The target is the BolA protein from Fagaceae.

Target sequence: MGSRVVVTRANRIKAKLQSALEATALEIDDVSYQHAGHAAVRASTAEGQSETHFNVKIVSPKFDGQSLLKRHRLVYDALADELHSGLHALSIVANTPQEAEAKAKTQNPIPNK

Starting minibinder sequence: QNFPQTPEGIDDRRFIREQIARYRRIYRENASRSYVRFRIDEMIEAARDALEPEEAEEYTREFEAILQ

This is the structural model for those sequences.
Amino acid sequence: MGSRVVVTRANRIKAKLQSALEATALEIDDVSYQHAGHAAVRASTAEGQSETHFNVKIVSPKFDGQSLLKRHRLVYDALADELHSGLHALSIVANTPQEAEAKAKTQNPIPNK
Amino acid sequence: QNFPQTPEGIDDRRFIREQIARYRRIYRENASRSYVRFRIDEMIEAARDALEPEEAEEYTREFEAILQ
């Protein structure tokens, strides 16, 4: 009926990143259609089981004090099972909550105090 | 004169080499040049942020070679 037990890769990624990295914001976009070499593959892979390429934007306090490289590695580590089962590539934007807030605000060009 | 490698530094370098192999394969397998260019630029930025400049530039050259 309306309840399915099929878990898409997008949902697994969301759950794994929330669990492993305590994400406070997540945007996960399946962009596999941009990388399919064959139209027939795209037509046959309308379901989430063929999800191979994702753009991930993640905000996590776990990134505080961590280099960009480490942040990428942490995301890849959290998704290791997916990478071994069909996830092909990730694009990652990884910010701390403080960095995300700074980007949402107009830059303050005058530190006056 | 170089810092001793830490376990984290060893893992970071392994990760970079895995990413080089990954995007080399993806490009060979018909991914668009613009997609691979964008992913490579992300990894180059990350390497320059985390590694000594000389080492980061070595990896940068490996990444750039993917598109040749």

All structures and binding effects described here are computed rather than measured, and may be mistaken.

## Variant 1: D12P

From what the model says, D12P likely diminishes binding greatly. In the starting design, D12 sits in the binder's first helix, where it rests against target L69 and forms a salt bridge with target R73. With proline, the binder has no reliable placement on the target. Proline cannot make that polar contact and lacks the backbone NH a helix needs, so it probably disturbs the fold too. The starting design remains the incumbent, the best design so far.

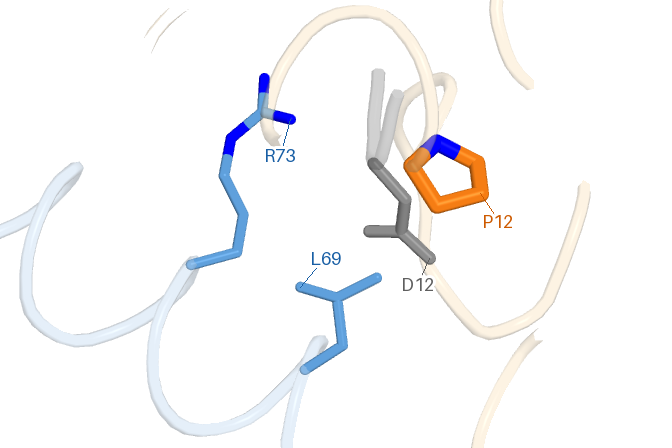
D12P beside target L69 and R73, with the old side chain in gray, the new one in orange and target residues in blue. Each close-up shows one of several predicted models, with close polar atoms joined by dashes; the description keeps to bonds found in a majority of the models.

## Variant 2: Y35H and E42Y

Introduced together into the incumbent, Y35H and E42Y produce a predicted loss in binding. Both lie in the second helix, where binder Y35 contacts target H35, H53 and A89, and binder E42 hydrogen-bonds to target S91. One replacement shrinks an aromatic ring and the other exchanges a carboxylate for a bulky phenol. The resulting complex is uncertain, and either change could be responsible.

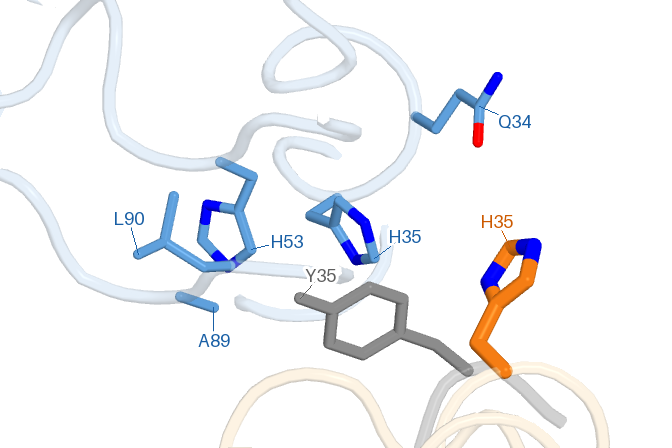
Y35H with target Q34, H35, H53, A89 and L90.

## Variant 3: I16T

The I16T variant shows poorer predicted binding. I16, in the first helix, lies against target L69, an ordinary hydrophobic pairing. The new contacts cannot be assigned with confidence, but threonine is smaller and carries a hydroxyl, so it plausibly covers the leucine less well.

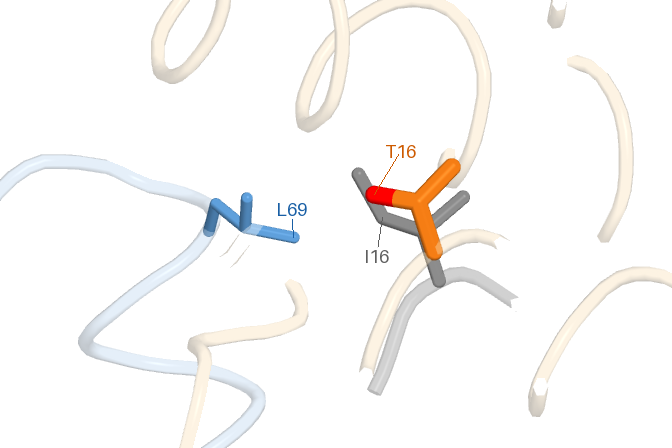
I16T near target L69, with the variant laid onto the incumbent's pose.

## Variant 4: D11L and E29D

Binding is evaluated for D11L with E29D, a pair predicted to hurt it badly. Both belong to the first helix: D11 leans on target R73, while E29 only grazes target H88. The variant settles into no dependable arrangement. The closer contact makes position 11 the likelier cause, but this pair alone cannot separate the two effects.

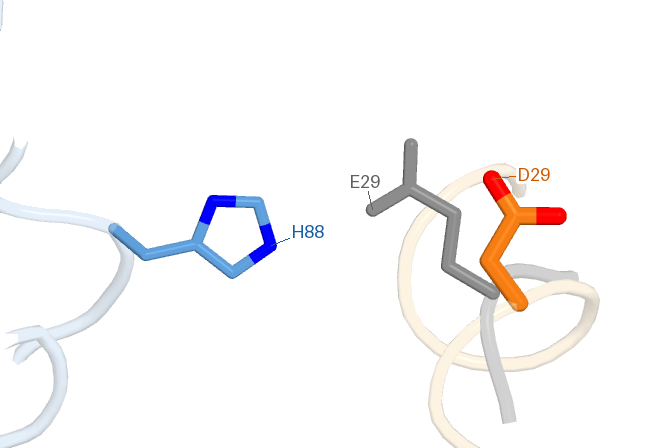
E29D near target H88, with the variant laid onto the incumbent's pose.

## Variant 5: Q19R

Consider Q19R. Relative to the incumbent, the computed affinity is lowered. Q19, in the middle of the first helix, both touches target Y76 and hydrogen-bonds to it. Arginine can also donate hydrogen bonds, but it is longer, charged and unable to accept one. It may therefore match the tyrosine less well, although the modelled complex is too uncertain to confirm this.

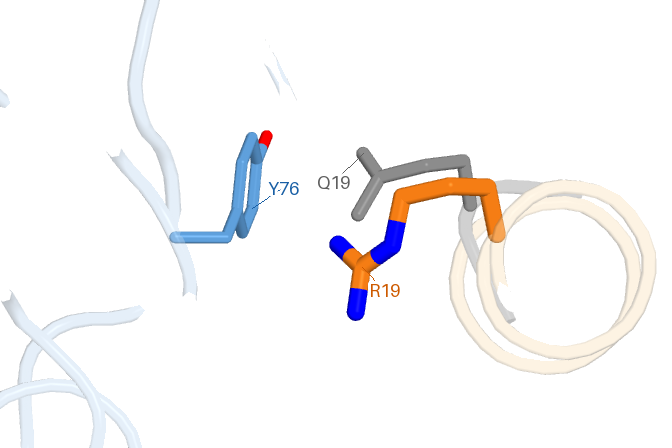
Q19R beside target Y76.

## Variant 6: D11L

Upon D11L alone, the complex is predicted to form far less readily. This replacement is thus enough for a large loss without E29D. The incumbent's D11 contacts target R73, and no trustworthy structure shows what leucine does in its place. A bulky, wholly nonpolar group may be unwelcome beside that charged residue, but the contacts do not explain the size of the effect.

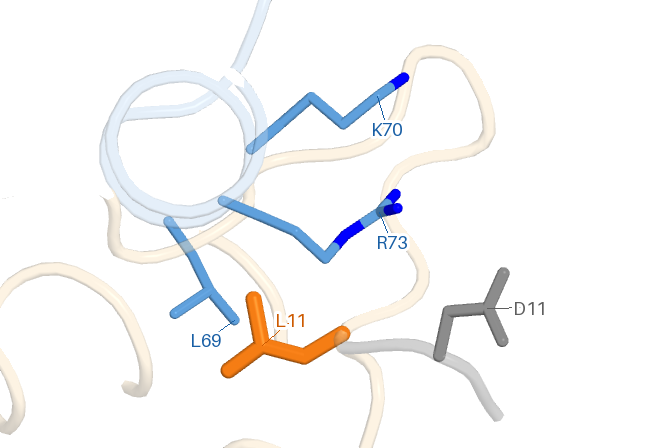
D11L near target L69, K70 and R73, with the variant laid onto the incumbent's pose.

## Variant 7: Q19W

According to the model, Q19W likely weakens binding severely. A large, rigid indole replaces the amide that hydrogen-bonds to target Y76, and the binder's placement becomes unclear. Since arginine and tryptophan both fare worse than glutamine, this site seems to suit a neutral polar side chain of moderate size.

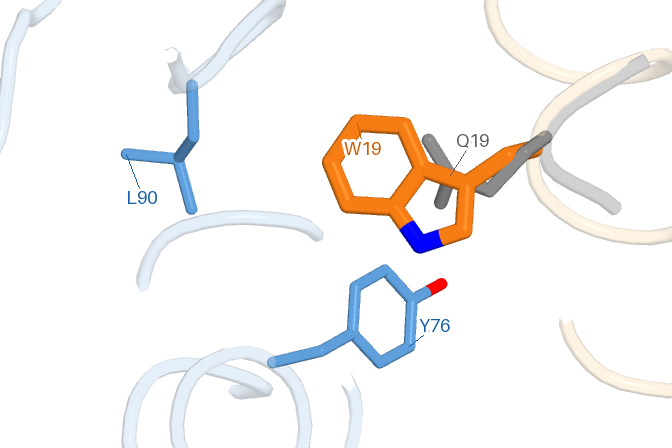
Q19W with target Y76 and L90.

## Variant 8: D12G

Placed in the incumbent, D12G produces a loss in computed binding. Aspartate offers contact with target L69 and a salt bridge to target R73, whereas glycine hardly reaches either. A new contact between binder N30 and target A40 apparently does not compensate. Position 12 seems to need a side chain, and glycine's flexibility may also loosen the helix.

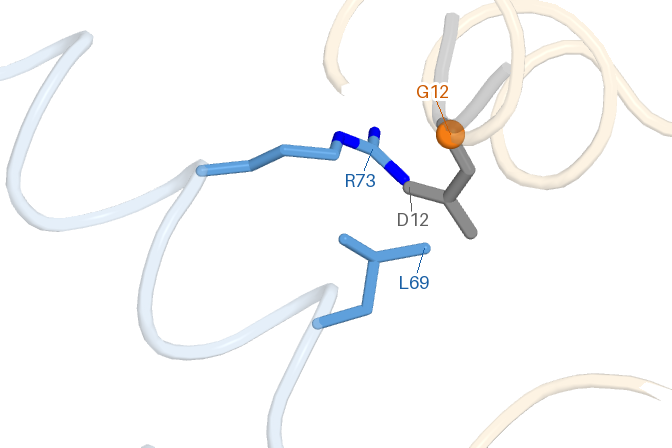
D12G beside target L69 and R73.

## Variant 9: F38R

The F38R variant shows better predicted binding. F38, in the second helix, only brushes target S91, and the arginine makes no consistent target contact, so direct contacts do not explain the gain. One possibility is that a charged, helix-friendly residue suits this position better than an aromatic ring with little of the target to cover. F38R is carried forward in the new incumbent.

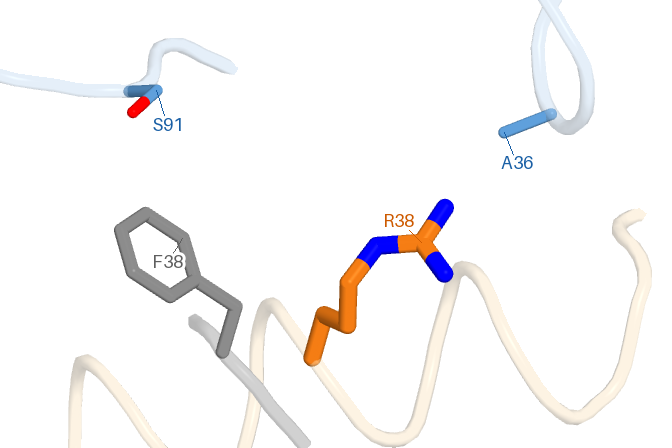
F38R with target A36 and S91.

## Variant 10: F15R

Binding is modelled for F15R, which hurts it greatly. From the first helix, F15 nestles among target L69, H72, R73 and Y76, along one face of a target helix. Arginine leaves no convincing bound structure. It probably fails to reproduce the ring's broad nonpolar contact, and it would also bring a positive charge close to target R73.

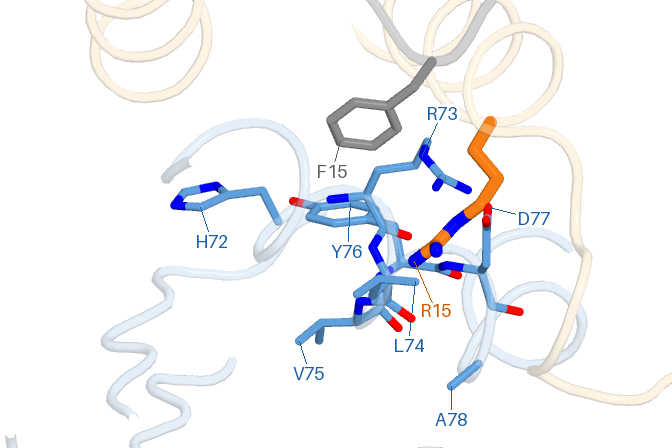
F15R near target H72, R73, Y76 and their neighbours, with the variant laid onto the incumbent's pose.

## Variant 11: R22V

Consider R22V. Against the incumbent, the expected affinity is neither raised nor lowered. R22, in the first helix, lies along target Y76 and hydrogen-bonds to the backbone of target H88, while the short valine scarcely reaches H88. Elsewhere, binder S32 gains a backbone hydrogen bond to target H35, and binder Y35 gains contact with target V31 and a hydrogen bond to the backbone of target F54. These gains may offset the loss. The incumbent keeps R22.

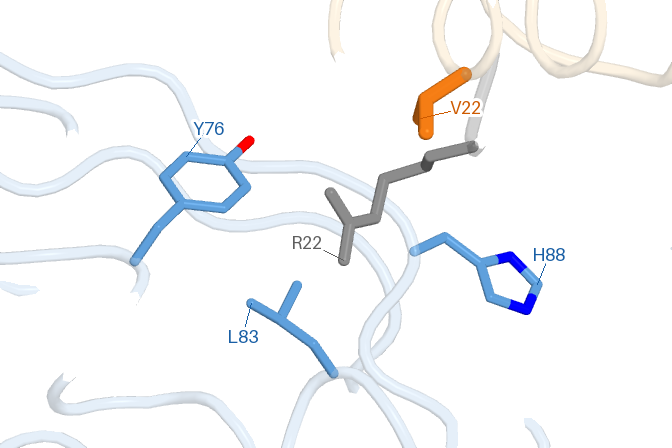
R22V with target Y76, L83 and H88.

## Variant 12: D11A

With D11A, the complex is expected to form more readily. In the incumbent, D11 forms a salt bridge with target R73. Alanine still touches that arginine, and binder E8 takes over the charge pairing. Farther away, binder S32 gains a hydrogen bond to target H53, and binder Y35 one to the backbone of target F54. Alanine may help by steadying the helix while leaving room that leucine would not. D11A joins F38R in the incumbent.

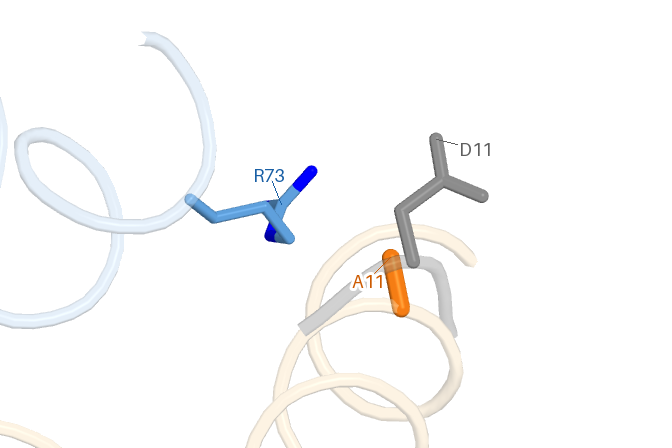
D11A beside target R73.

## Variant 13: D12N and R39L

Introduced into the incumbent, D12N and R39L produce a large predicted gain in binding. N12 keeps the contact with target L69 and meets target R73 through a hydrogen bond in place of a salt bridge. L39, in the second helix, rests on target S91 as the arginine did. Binder R38 now touches and hydrogen-bonds to that serine, and binder R22 reaches target A89. In exchange, binder A11 and I26 ease away from target R73 and H88 respectively, and binder Y23 loses a hydrogen bond to target Y76.

Leucine may fit the target strand more snugly, and a neutral amide may suffice while binder E8 pairs with target R73. Neither replacement can be credited alone, and both are carried forward.

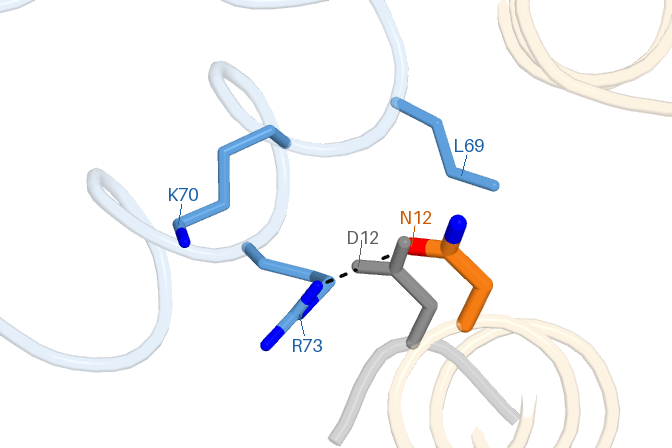
D12N with target L69, K70 and R73.

## Variant 14: N30H

The N30H variant shows essentially unchanged binding in the model. Position 30 lies in the loop between the binder's helices, and both asparagine and histidine merely skim target H35. So marginal a contact probably gives the side chain little influence. The incumbent stands.

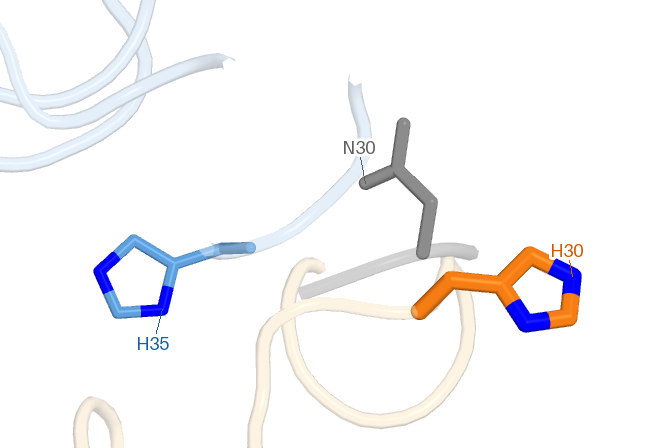
N30H beside target H35.

## Variant 15: L39S

Binding is computed for L39S, which hurts it sharply. Leucine's contact with target S91 gives way to a hydrogen bond from serine to the backbone of target L90. Binder Y23 also bonds to that backbone and to target Y76, and binder R22 touches target L83. However, binder E8 loses its salt bridges to target K70 and R73, and binder Q19 its hydrogen bond to target Y76.

These distant changes suggest that bulk at position 39 helps seat the whole binder, and that new hydrogen bonds need not repay a shifted fit. L39 stays.

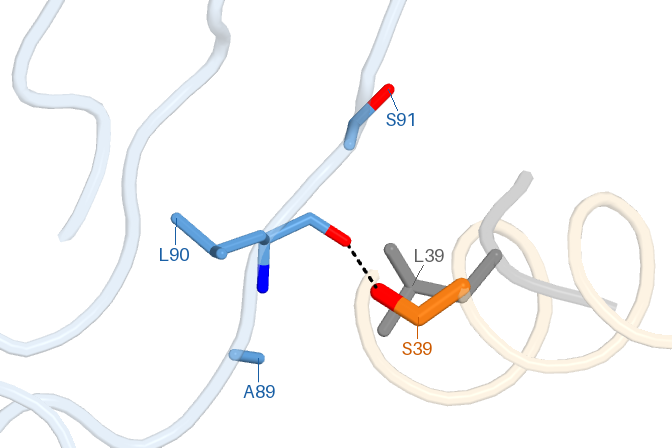
L39S with target A89, L90 and S91.

## Variant 16: A11K

Consider A11K. Relative to the incumbent, the predicted affinity is about level. A11 is now only just in touch with target R73, and lysine extends to lie against it, bringing like charges together. Added contact and repulsion may roughly cancel. Tolerance of this long, flexible residue also suggests that size alone does not account for the leucine result. A11 is retained.

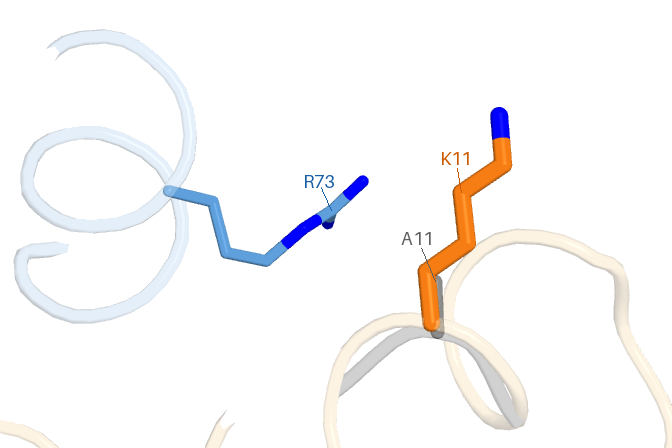
A11K beside target R73.

## Variant 17: D49E

Upon D49E, the modelled complex forms about as readily. D49, in the second helix, touches target L68 and hydrogen-bonds to its backbone. Glutamate preserves both interactions and adds contact with target S67. Either side chain seems able to deliver the carboxylate to the same backbone site, and the incumbent keeps D49.

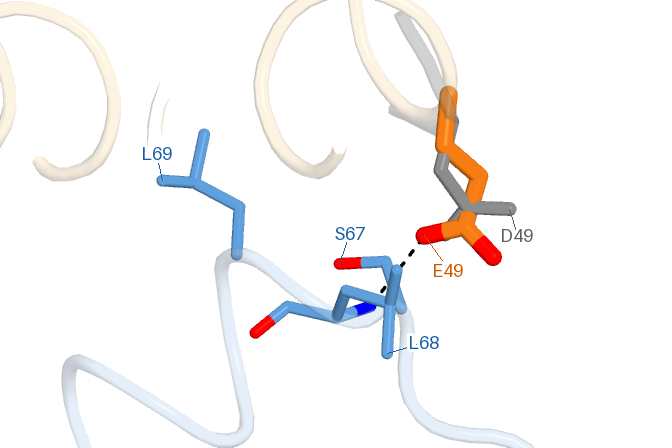
D49E with target S67, L68 and L69.

## Variant 18: S32A and R38K

With S32A and R38K together, the complex is predicted to form much as before. In the binder's loop, S32 makes a backbone hydrogen bond to target H35, whereas alanine has only glancing contact with target Q34 and H35. Binder K38 still lies against target S91 but lacks arginine's hydrogen bond. Both bonds appear dispensable, though opposing effects of the two replacements cannot be excluded. Neither is adopted.

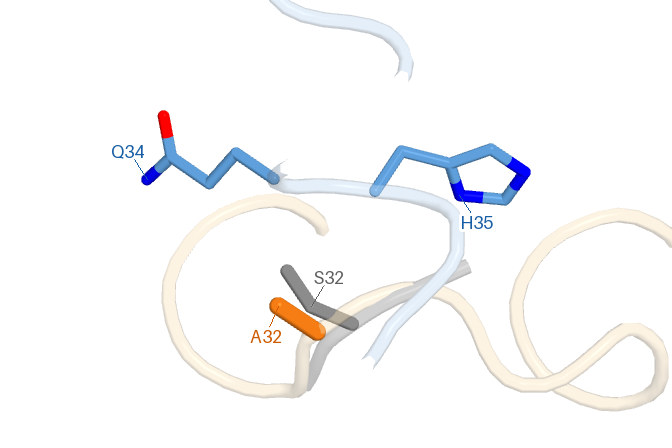
S32A beside target Q34 and H35.

## What the predictions favor

The best design overall is variant 13, which carries D11A, D12N, F38R and R39L and is predicted to bind far better than the start.

Final sequence: QNFPQTPEGIANRRFIREQIARYRRIYRENASRSYVRRLIDEMIEAARDALEPEEAEEYTREFEAILQ

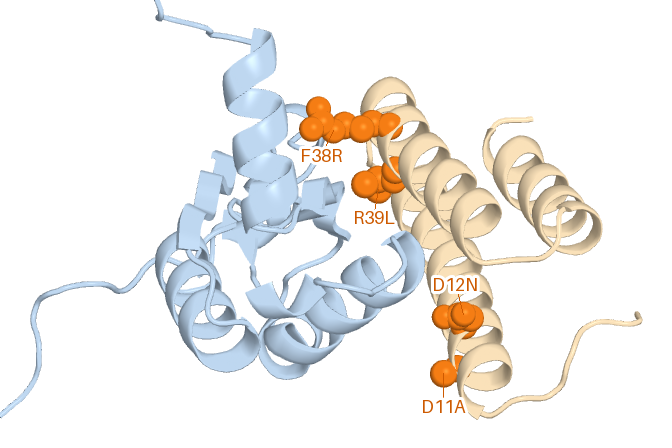
The whole final complex, with the target in pale blue, the binder in pale orange and the side chains that differ from the start as orange spheres.

Against the target helix bearing L68, L69, H72, R73 and Y76, the predictions favor a nonpolar centre with polar residues around it. Binder F15 supplies the aromatic anchor and I16 covers target L69, while M43, A46 and A50, none of them varied here, extend the patch. Around them, the favored binder has a glutamine at 19 for target Y76, a compact hydrogen-bonding residue at 12 for target R73, and E8 paired with target K70 and R73. Alanine or lysine serves at binder position 11, and either acidic residue at 49 reaches the backbone of target L68.

The binder's second helix also meets the target strands around H53 and S91. Here the predictions favor keeping the aromatic Y35 and acidic E42 as a pair, both hydrogen-bonded to the target backbone, along with a substantial side chain such as leucine at 39 and a basic residue in preference to phenylalanine at 38. Binder positions 22, 30 and 32 tolerate the replacements tried.

The changes to avoid in the binder, by these predictions, are proline or glycine at 12, leucine at 11, a charged or polar substitute for F15 or I16, a larger side chain at 19, and a small polar one at 39.